# Fitting a nanobody to a mixed hydrophobic and polar patch

How does a binder cover greasy side chains without stranding the polar groups beside them? Burying a hydrocarbon surface is usually favorable, but a charge or backbone amide that loses its water needs a new partner. Our site poses both problems. It lies across a helix, strands and loops of a thiamine-binding protein domain-containing protein from Actinomycetota.

Target sequence: MPSYRVRMVIGLVHAGVDPADVLPQAVAAGRARTAVESGQVDLVRGLPCVTVRFEAADDLEAARVGRAVVERVDELAVVETSRITRRTGNRWSPMRA

Starting nanobody: QVQLVESGGGSVQAGGSLRLSCVASGDVLSIKILGWFRQAPGKEREGVAALLKSWKVTYYADSVKGRFTVSLDNAKNTVYLQMNSLKPEDTALYYCAASTPYISDVFSASEYGYWGQGTQVTVSA

All structures and binding changes here are computational predictions, unconfirmed by measurement. Residues are numbered sequentially along each chain, not by an antibody scheme.

The binder initially uses two loops, CDR2 and CDR3. In CDR2, Trp55 lies against target Ile10, Pro19, Val22, Val41, Pro48 and Val50, while Tyr102 in CDR3 covers target Leu43, Gly46 and Pro48. Each candidate is made from, and compared with, the current lead, beginning with this design.

## 1. Val57Thr + Ser104Tyr

Val57 in CDR2 rests on target Val41, and Ser104 in CDR3 only grazes target Leu43 and Gly46. The predicted effect is negative, so the starting design stays.

Thr57 still meets Val41, while Tyr104 merely brushes target Leu43 and Arg45. A hydroxyl may suit that greasy valine poorly, and the ring gains little, but either change could be responsible.

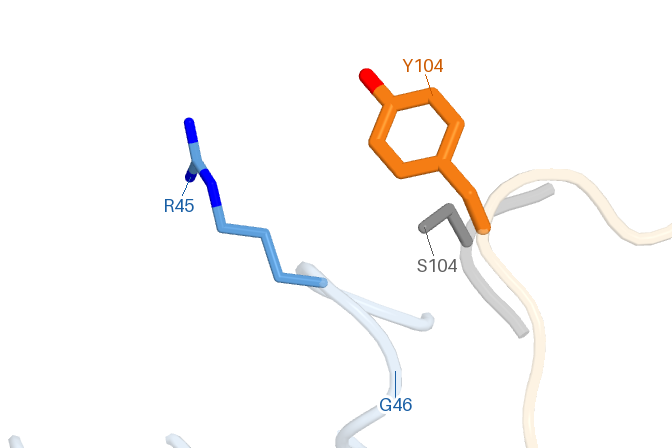
Ser104Tyr near target Arg45 and Gly46, with the old side chain in gray, the new one in orange and target residues in blue. Here and below, any dashes link polar atoms that lie close in one sampled model; the text follows the consensus of the predictions, so the two can differ.

## 2. Tyr59Lys

Tyr59 in CDR2 hydrogen-bonds to the backbone of target Val41. This candidate is a better predicted binder and becomes the current lead.

Lysine keeps that bond, lies against target Asp42 and forms a salt bridge with it. The gain probably comes from one flexible, positive side chain serving both the backbone and the neighboring acid.

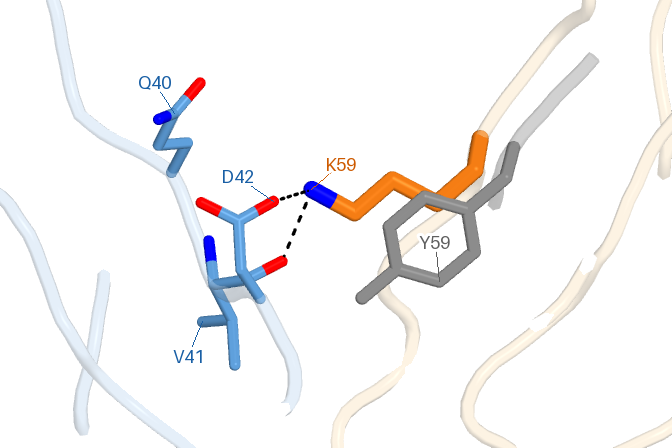
Tyr59Lys beside target Gln40, Val41 and Asp42.

## 3. Ile33Leu + Ser104Asp

Ile33 in CDR1 and Ser104 each make only glancing contact with target Leu43. The pair is predicted to be helpful, and both changes carry forward.

Leu33 now settles against Leu43. Asp104 contacts target Val44 and hydrogen-bonds to the backbone of target Arg45 and Gly46, plausibly because a carboxylate is a good acceptor for a loop's amide groups. This comparison cannot divide the credit.

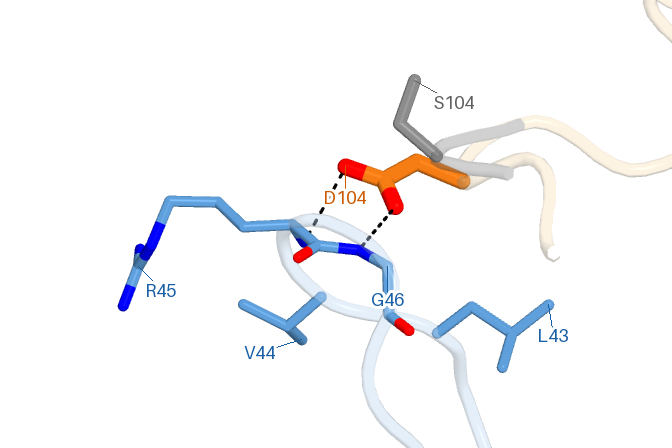
Ser104Asp beside target Leu43, Val44, Arg45 and Gly46.

## 4. Lys59Tyr + Asp104Ser

Lys59 pairs with target Asp42, and Asp104 holds the backbone of target Arg45 and Gly46. Reverting both gives a much poorer predicted binder, and the current lead stands.

Tyr59 retains the bond to target Val41, but the salt bridge and loop bonds disappear. Leu33, still present, apparently cannot make up for them.

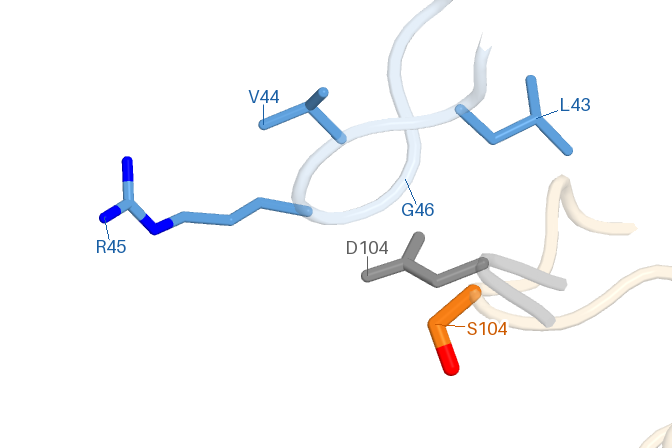
Asp104Ser against target Leu43 through Gly46.

## 5. Asp104Gly

Here the only change is to the aspartate bonded to the target's Arg45–Gly46 loop. Removing its side chain is predicted to be harmful, so Asp104 stays.

Glycine hardly reaches target Leu43 and makes neither loop bond. Binder Val106 also replaces Leu52 against Leu43. The result suggests that the aspartate contributes in its own right.

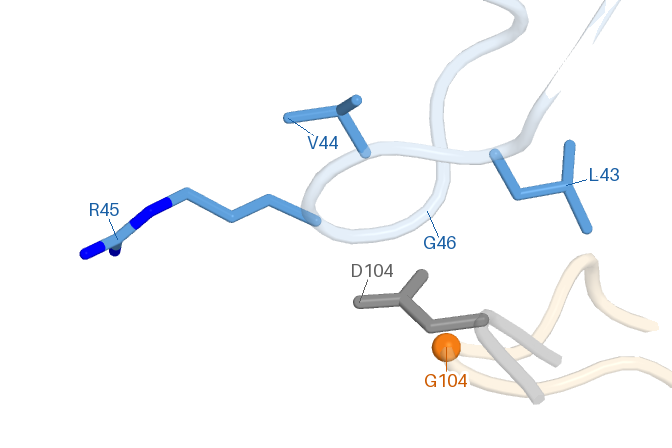
Asp104Gly alongside target Leu43 through Gly46.

## 6. Ser54Gln + Lys59Arg

Ser54 in CDR2 sits on target Pro19 and shares a backbone-to-backbone hydrogen bond with target Ala20. Lys59 engages target Val41 and Asp42. The predicted effect is strongly negative, and neither change is kept.

Gln54 preserves serine's contacts. Arg59 keeps the salt bridge but loses the Val41 backbone bond, hinting that geometry matters as well as charge. Glutamine's extra bulk could also contribute.

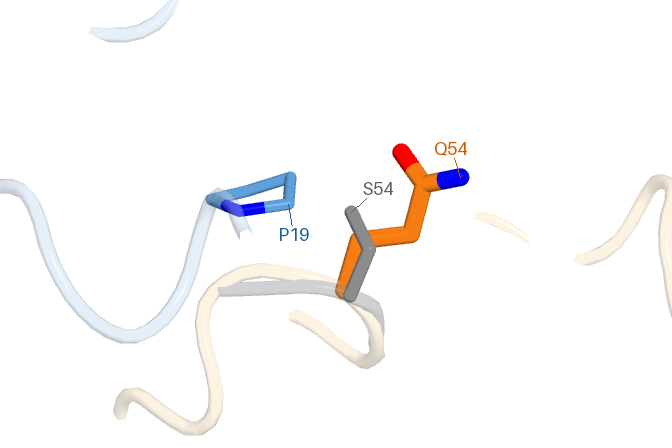
Ser54Gln next to target Pro19.

## 7. Lys56Leu + Asp104Ser

Lys56 in CDR2 leans on target Ala20, while Asp104 bonds to the target loop. Predicted binding falls sharply, leaving the current lead in place.

Leu56 still touches Ala20, but Ser104 only skims target Leu43. The missing loop bonds are a likely cause, though losing lysine's charge may add to the cost.

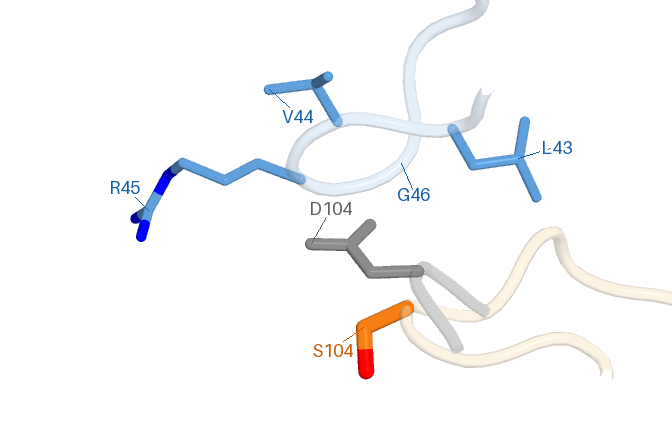
Asp104Ser with target Leu43, Val44, Arg45 and Gly46.

## 8. Ser54Asn + Asp104Thr

Ser54 meets target Pro19 and Ala20, and Asp104 meets target Val44, Arg45 and Gly46. This candidate is a poorer predicted binder and is set aside.

Asn54 makes serine's contacts, whereas Thr104 forms neither loop bond. Binder Val106 again displaces Leu52 at target Leu43. A small hydroxyl side chain seems an inadequate substitute for the carboxylate, although asparagine's share is unknown.

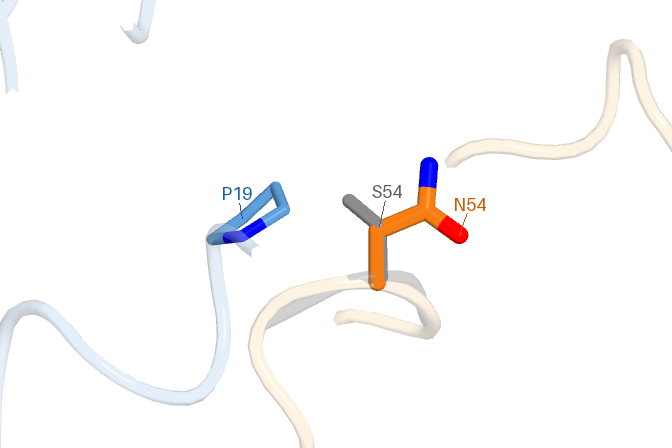
Ser54Asn beside target Pro19.

## 9. Ser54Ala

This change strips the hydroxyl from the serine touching target Pro19 and Ala20. It is predicted to be harmless but no improvement, so Ser54 remains.

Alanine keeps both the Pro19 contact and the Ala20 hydrogen bond. That bond runs between backbones, which probably explains why the hydroxyl is dispensable.

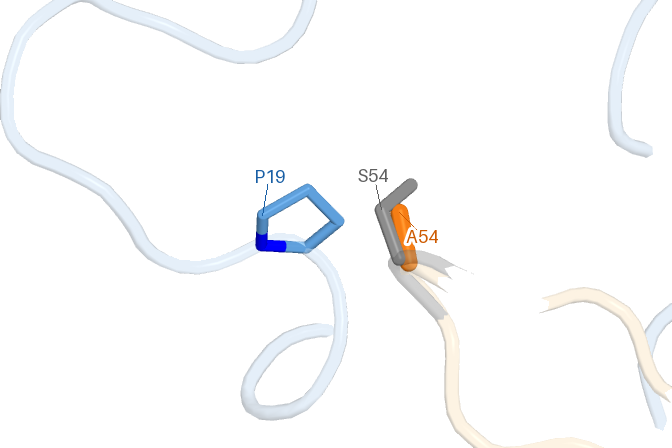
Ser54Ala at target Pro19.

## 10. Ser54Val + Trp55Val

Ser54 borders target Pro19, and Trp55 spans the hydrophobic patch from there to target Val50. The predicted effect is severely negative, and the current lead holds.

No reliable bound arrangement emerges, so new contacts cannot be read. Valine is presumably too small to replace the indole ring, though branching at position 54 may also hurt.

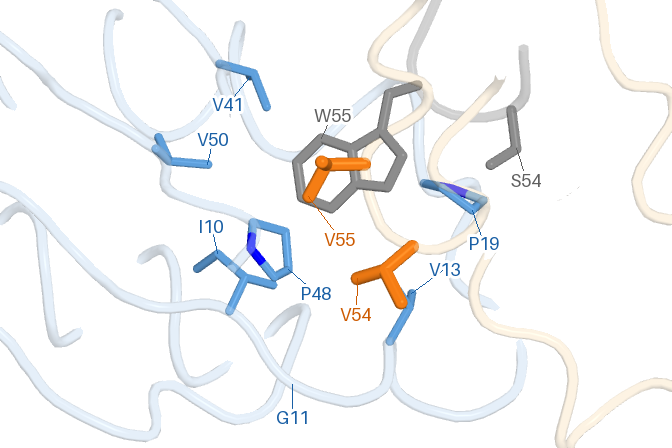
Trp55Val and Ser54Val among target Ile10, Val13, Pro19, Val41, Pro48 and Val50.

## 11. Lys56Met + Tyr102Leu

Lys56 touches target Ala20, and Tyr102 covers target Leu43, Gly46 and Pro48. Together the changes are predicted to be very harmful, and both are dropped.

The model cannot place this binder with confidence. A flat ring may fit over glycine and proline better than leucine does, but the methionine clouds that inference.

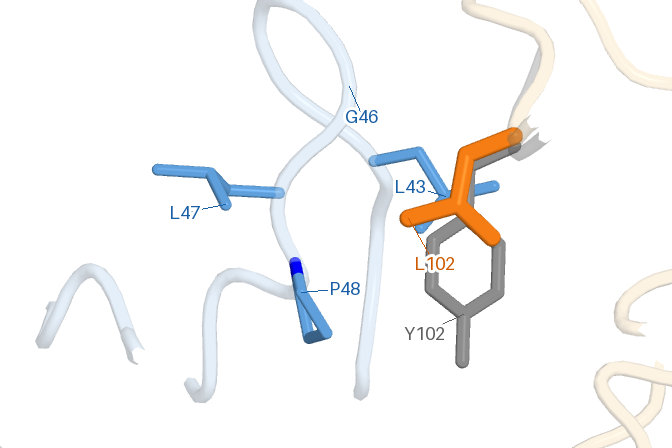
Tyr102Leu laid onto the earlier design's pose, near target Leu43, Gly46, Leu47 and Pro48.

## 12. Lys56Ile + Asp104Leu

Two charged residues turn hydrophobic: Lys56 at target Ala20, and Asp104 at the target loop. The result is a far poorer predicted binder, which is discarded.

Its placement is uncertain. Leucine's side chain cannot accept hydrogen bonds, offering one possible explanation, while isoleucine's effect remains unresolved.

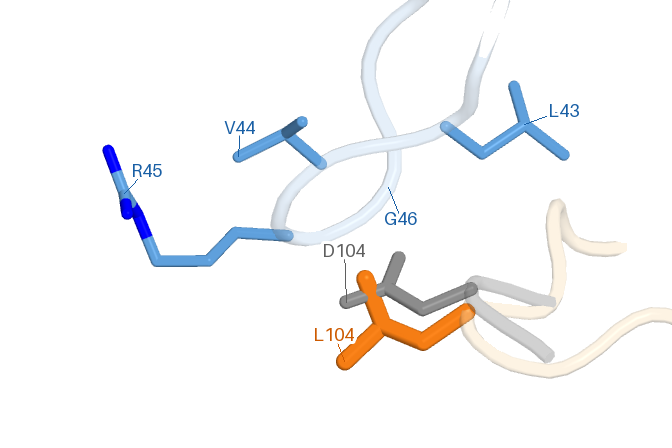
Asp104Leu overlaid on the earlier design's pose, beside target Leu43 through Gly46.

## 13. Trp55Val + Tyr102Leu

Trp55 and Tyr102 cover adjoining parts of the target, both touching its Pro48. Replacing them has a large negative predicted effect, so the rings stay.

No convincing complex is modelled. The replacements are both hydrophobic, suggesting that greasiness without sufficient size or the matching shape is not enough.

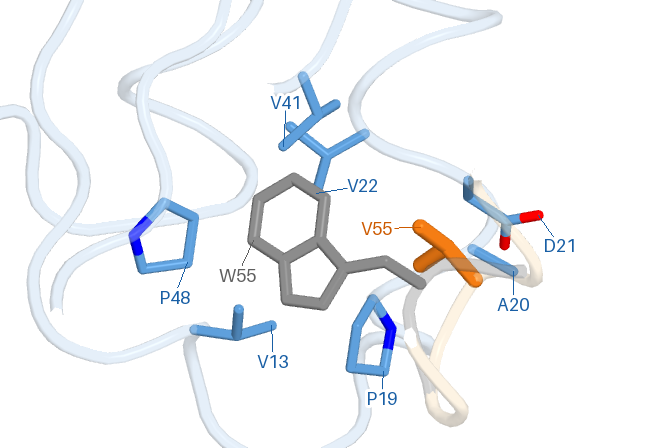
Trp55Val placed on the earlier design's pose, among target Val13, Pro19, Val22, Val41 and Pro48.

## 14. Val57Ile + Tyr102Leu

Val57 contacts target Val41, while Tyr102 reaches from target Leu43 to Pro48. This candidate is a much poorer predicted binder, and the current lead is unchanged.

Ile57 keeps its partner. Leu102 retains Leu43 and Pro48 but misses target Gly46, and binder Leu33 loses Leu43. The thinner coverage points tentatively to the missing ring.

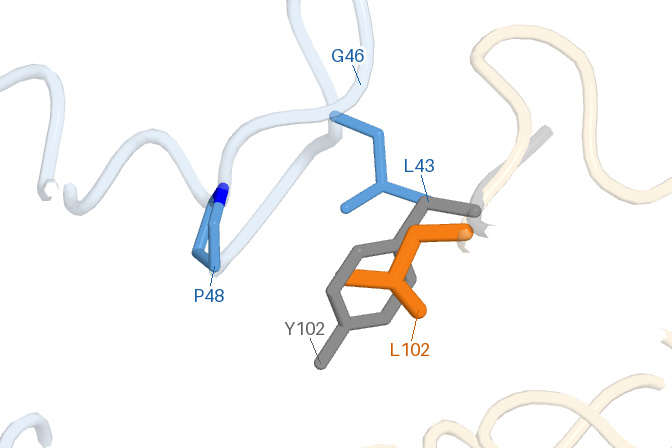
Tyr102Leu facing target Leu43, Gly46 and Pro48.

## 15. Tyr102Leu + Asp104Phe

Tyr102 and Asp104 both engage the target loop around Gly46. Changing them is predicted to be highly harmful, and the candidate goes no further.

There is no trustworthy pose to inspect. CDR3 probably suffers from giving up its ring at 102 and its hydrogen-bond acceptor at 104 together.

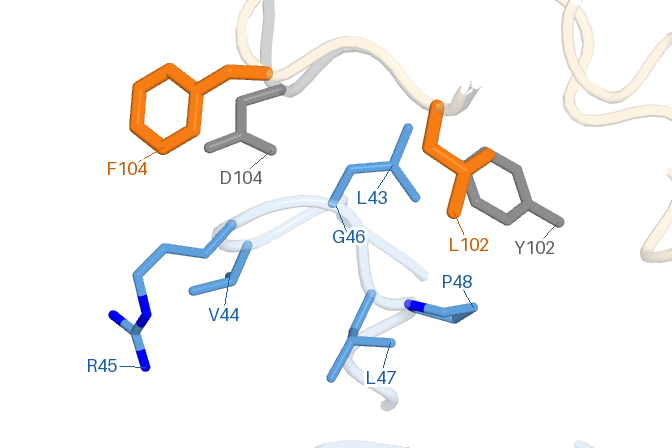
Asp104Phe and Tyr102Leu superimposed on the earlier design's pose, along target Leu43 through Pro48.

## 16. Leu52Ile + Val57Ile

In the current lead, CDR2's Leu52 touches target Val41 and Leu43, and Val57 touches Val41. The predicted effect is positive, and this candidate takes over.

Ile52 contacts only Leu43, Ile57 stays on Val41, and binder Asp104 now also rests against Leu43. A snugger hydrophobic fit is plausible, but the contacts do not clearly explain the gain or assign it to either change.

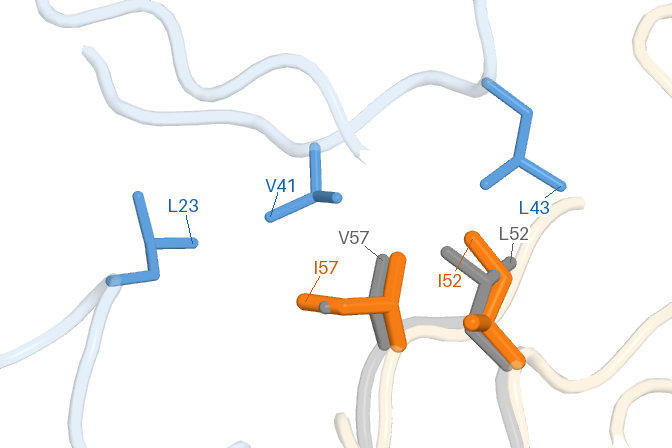
Leu52Ile and Val57Ile near target Leu23, Val41 and Leu43.

## 17. Asp104Tyr

Asp104 now lies against target Leu43, Val44 and Arg45 while bonding to the Arg45 and Gly46 backbone. Tyrosine makes a far poorer predicted binder, so the aspartate is retained.

The ring contacts only Arg45 and forms neither bond, while binder Val106 picks up Leu43. Bulk seems unable to replace a compact, well-placed acceptor.

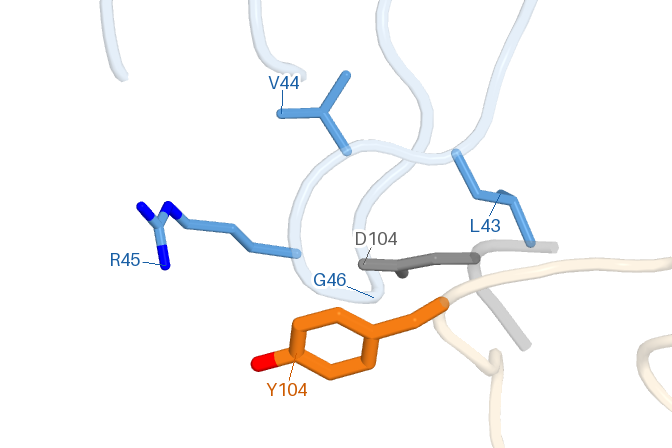
Asp104Tyr beside target Leu43 through Gly46.

## What this target wants from a binder

The best design is candidate 16, which carries Ile33Leu + Leu52Ile + Val57Ile + Tyr59Lys + Ser104Asp. It is a far better predicted binder than the start, with a confidently modelled interface.

Final nanobody: QVQLVESGGGSVQAGGSLRLSCVASGDVLSIKLLGWFRQAPGKEREGVAALIKSWKITKYADSVKGRFTVSLDNAKNTVYLQMNSLKPEDTALYYCAASTPYIDDVFSASEYGYWGQGTQVTVSA

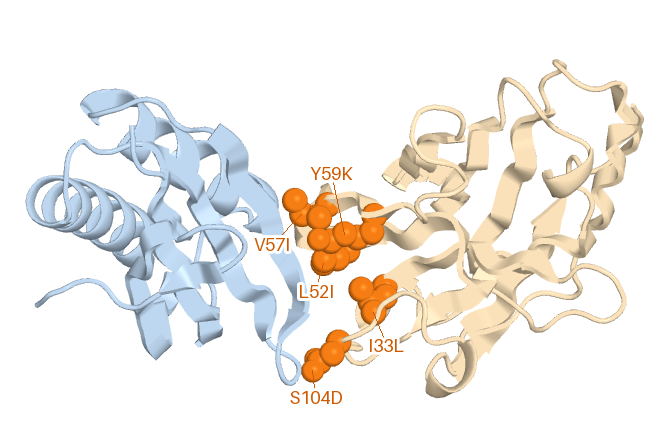
The final complex, with the target in pale blue, the binder in pale orange and side chains that differ from the start as orange spheres.

The predictions favor a hydrophobic center with precisely matched polar edges. In the center, binder Trp55 covers the broad greasy patch and Tyr102 lies over target Leu43, Gly46 and Pro48. Every candidate shrinking either ring is predicted to fare much worse, though neither was changed alone. Around them, binder Leu33 and Ile52 supply aliphatic contact with target Leu43, and Ile57 does so with target Val41.

At the edges, the predictions favor lysine at binder position 59, reaching both target Asp42 and the Val41 backbone, and aspartate at 104, bonding to the target's Arg45–Gly46 backbone. Position 54 works equally well with serine or alanine. Lys56 is the cautious choice beside target Ala20, since its replacements were only tried alongside other changes.

They argue against trading the aromatic rings for smaller aliphatic groups, assuming arginine can stand in for Lys59, or replacing Asp104 with a neutral residue, whether small or bulky.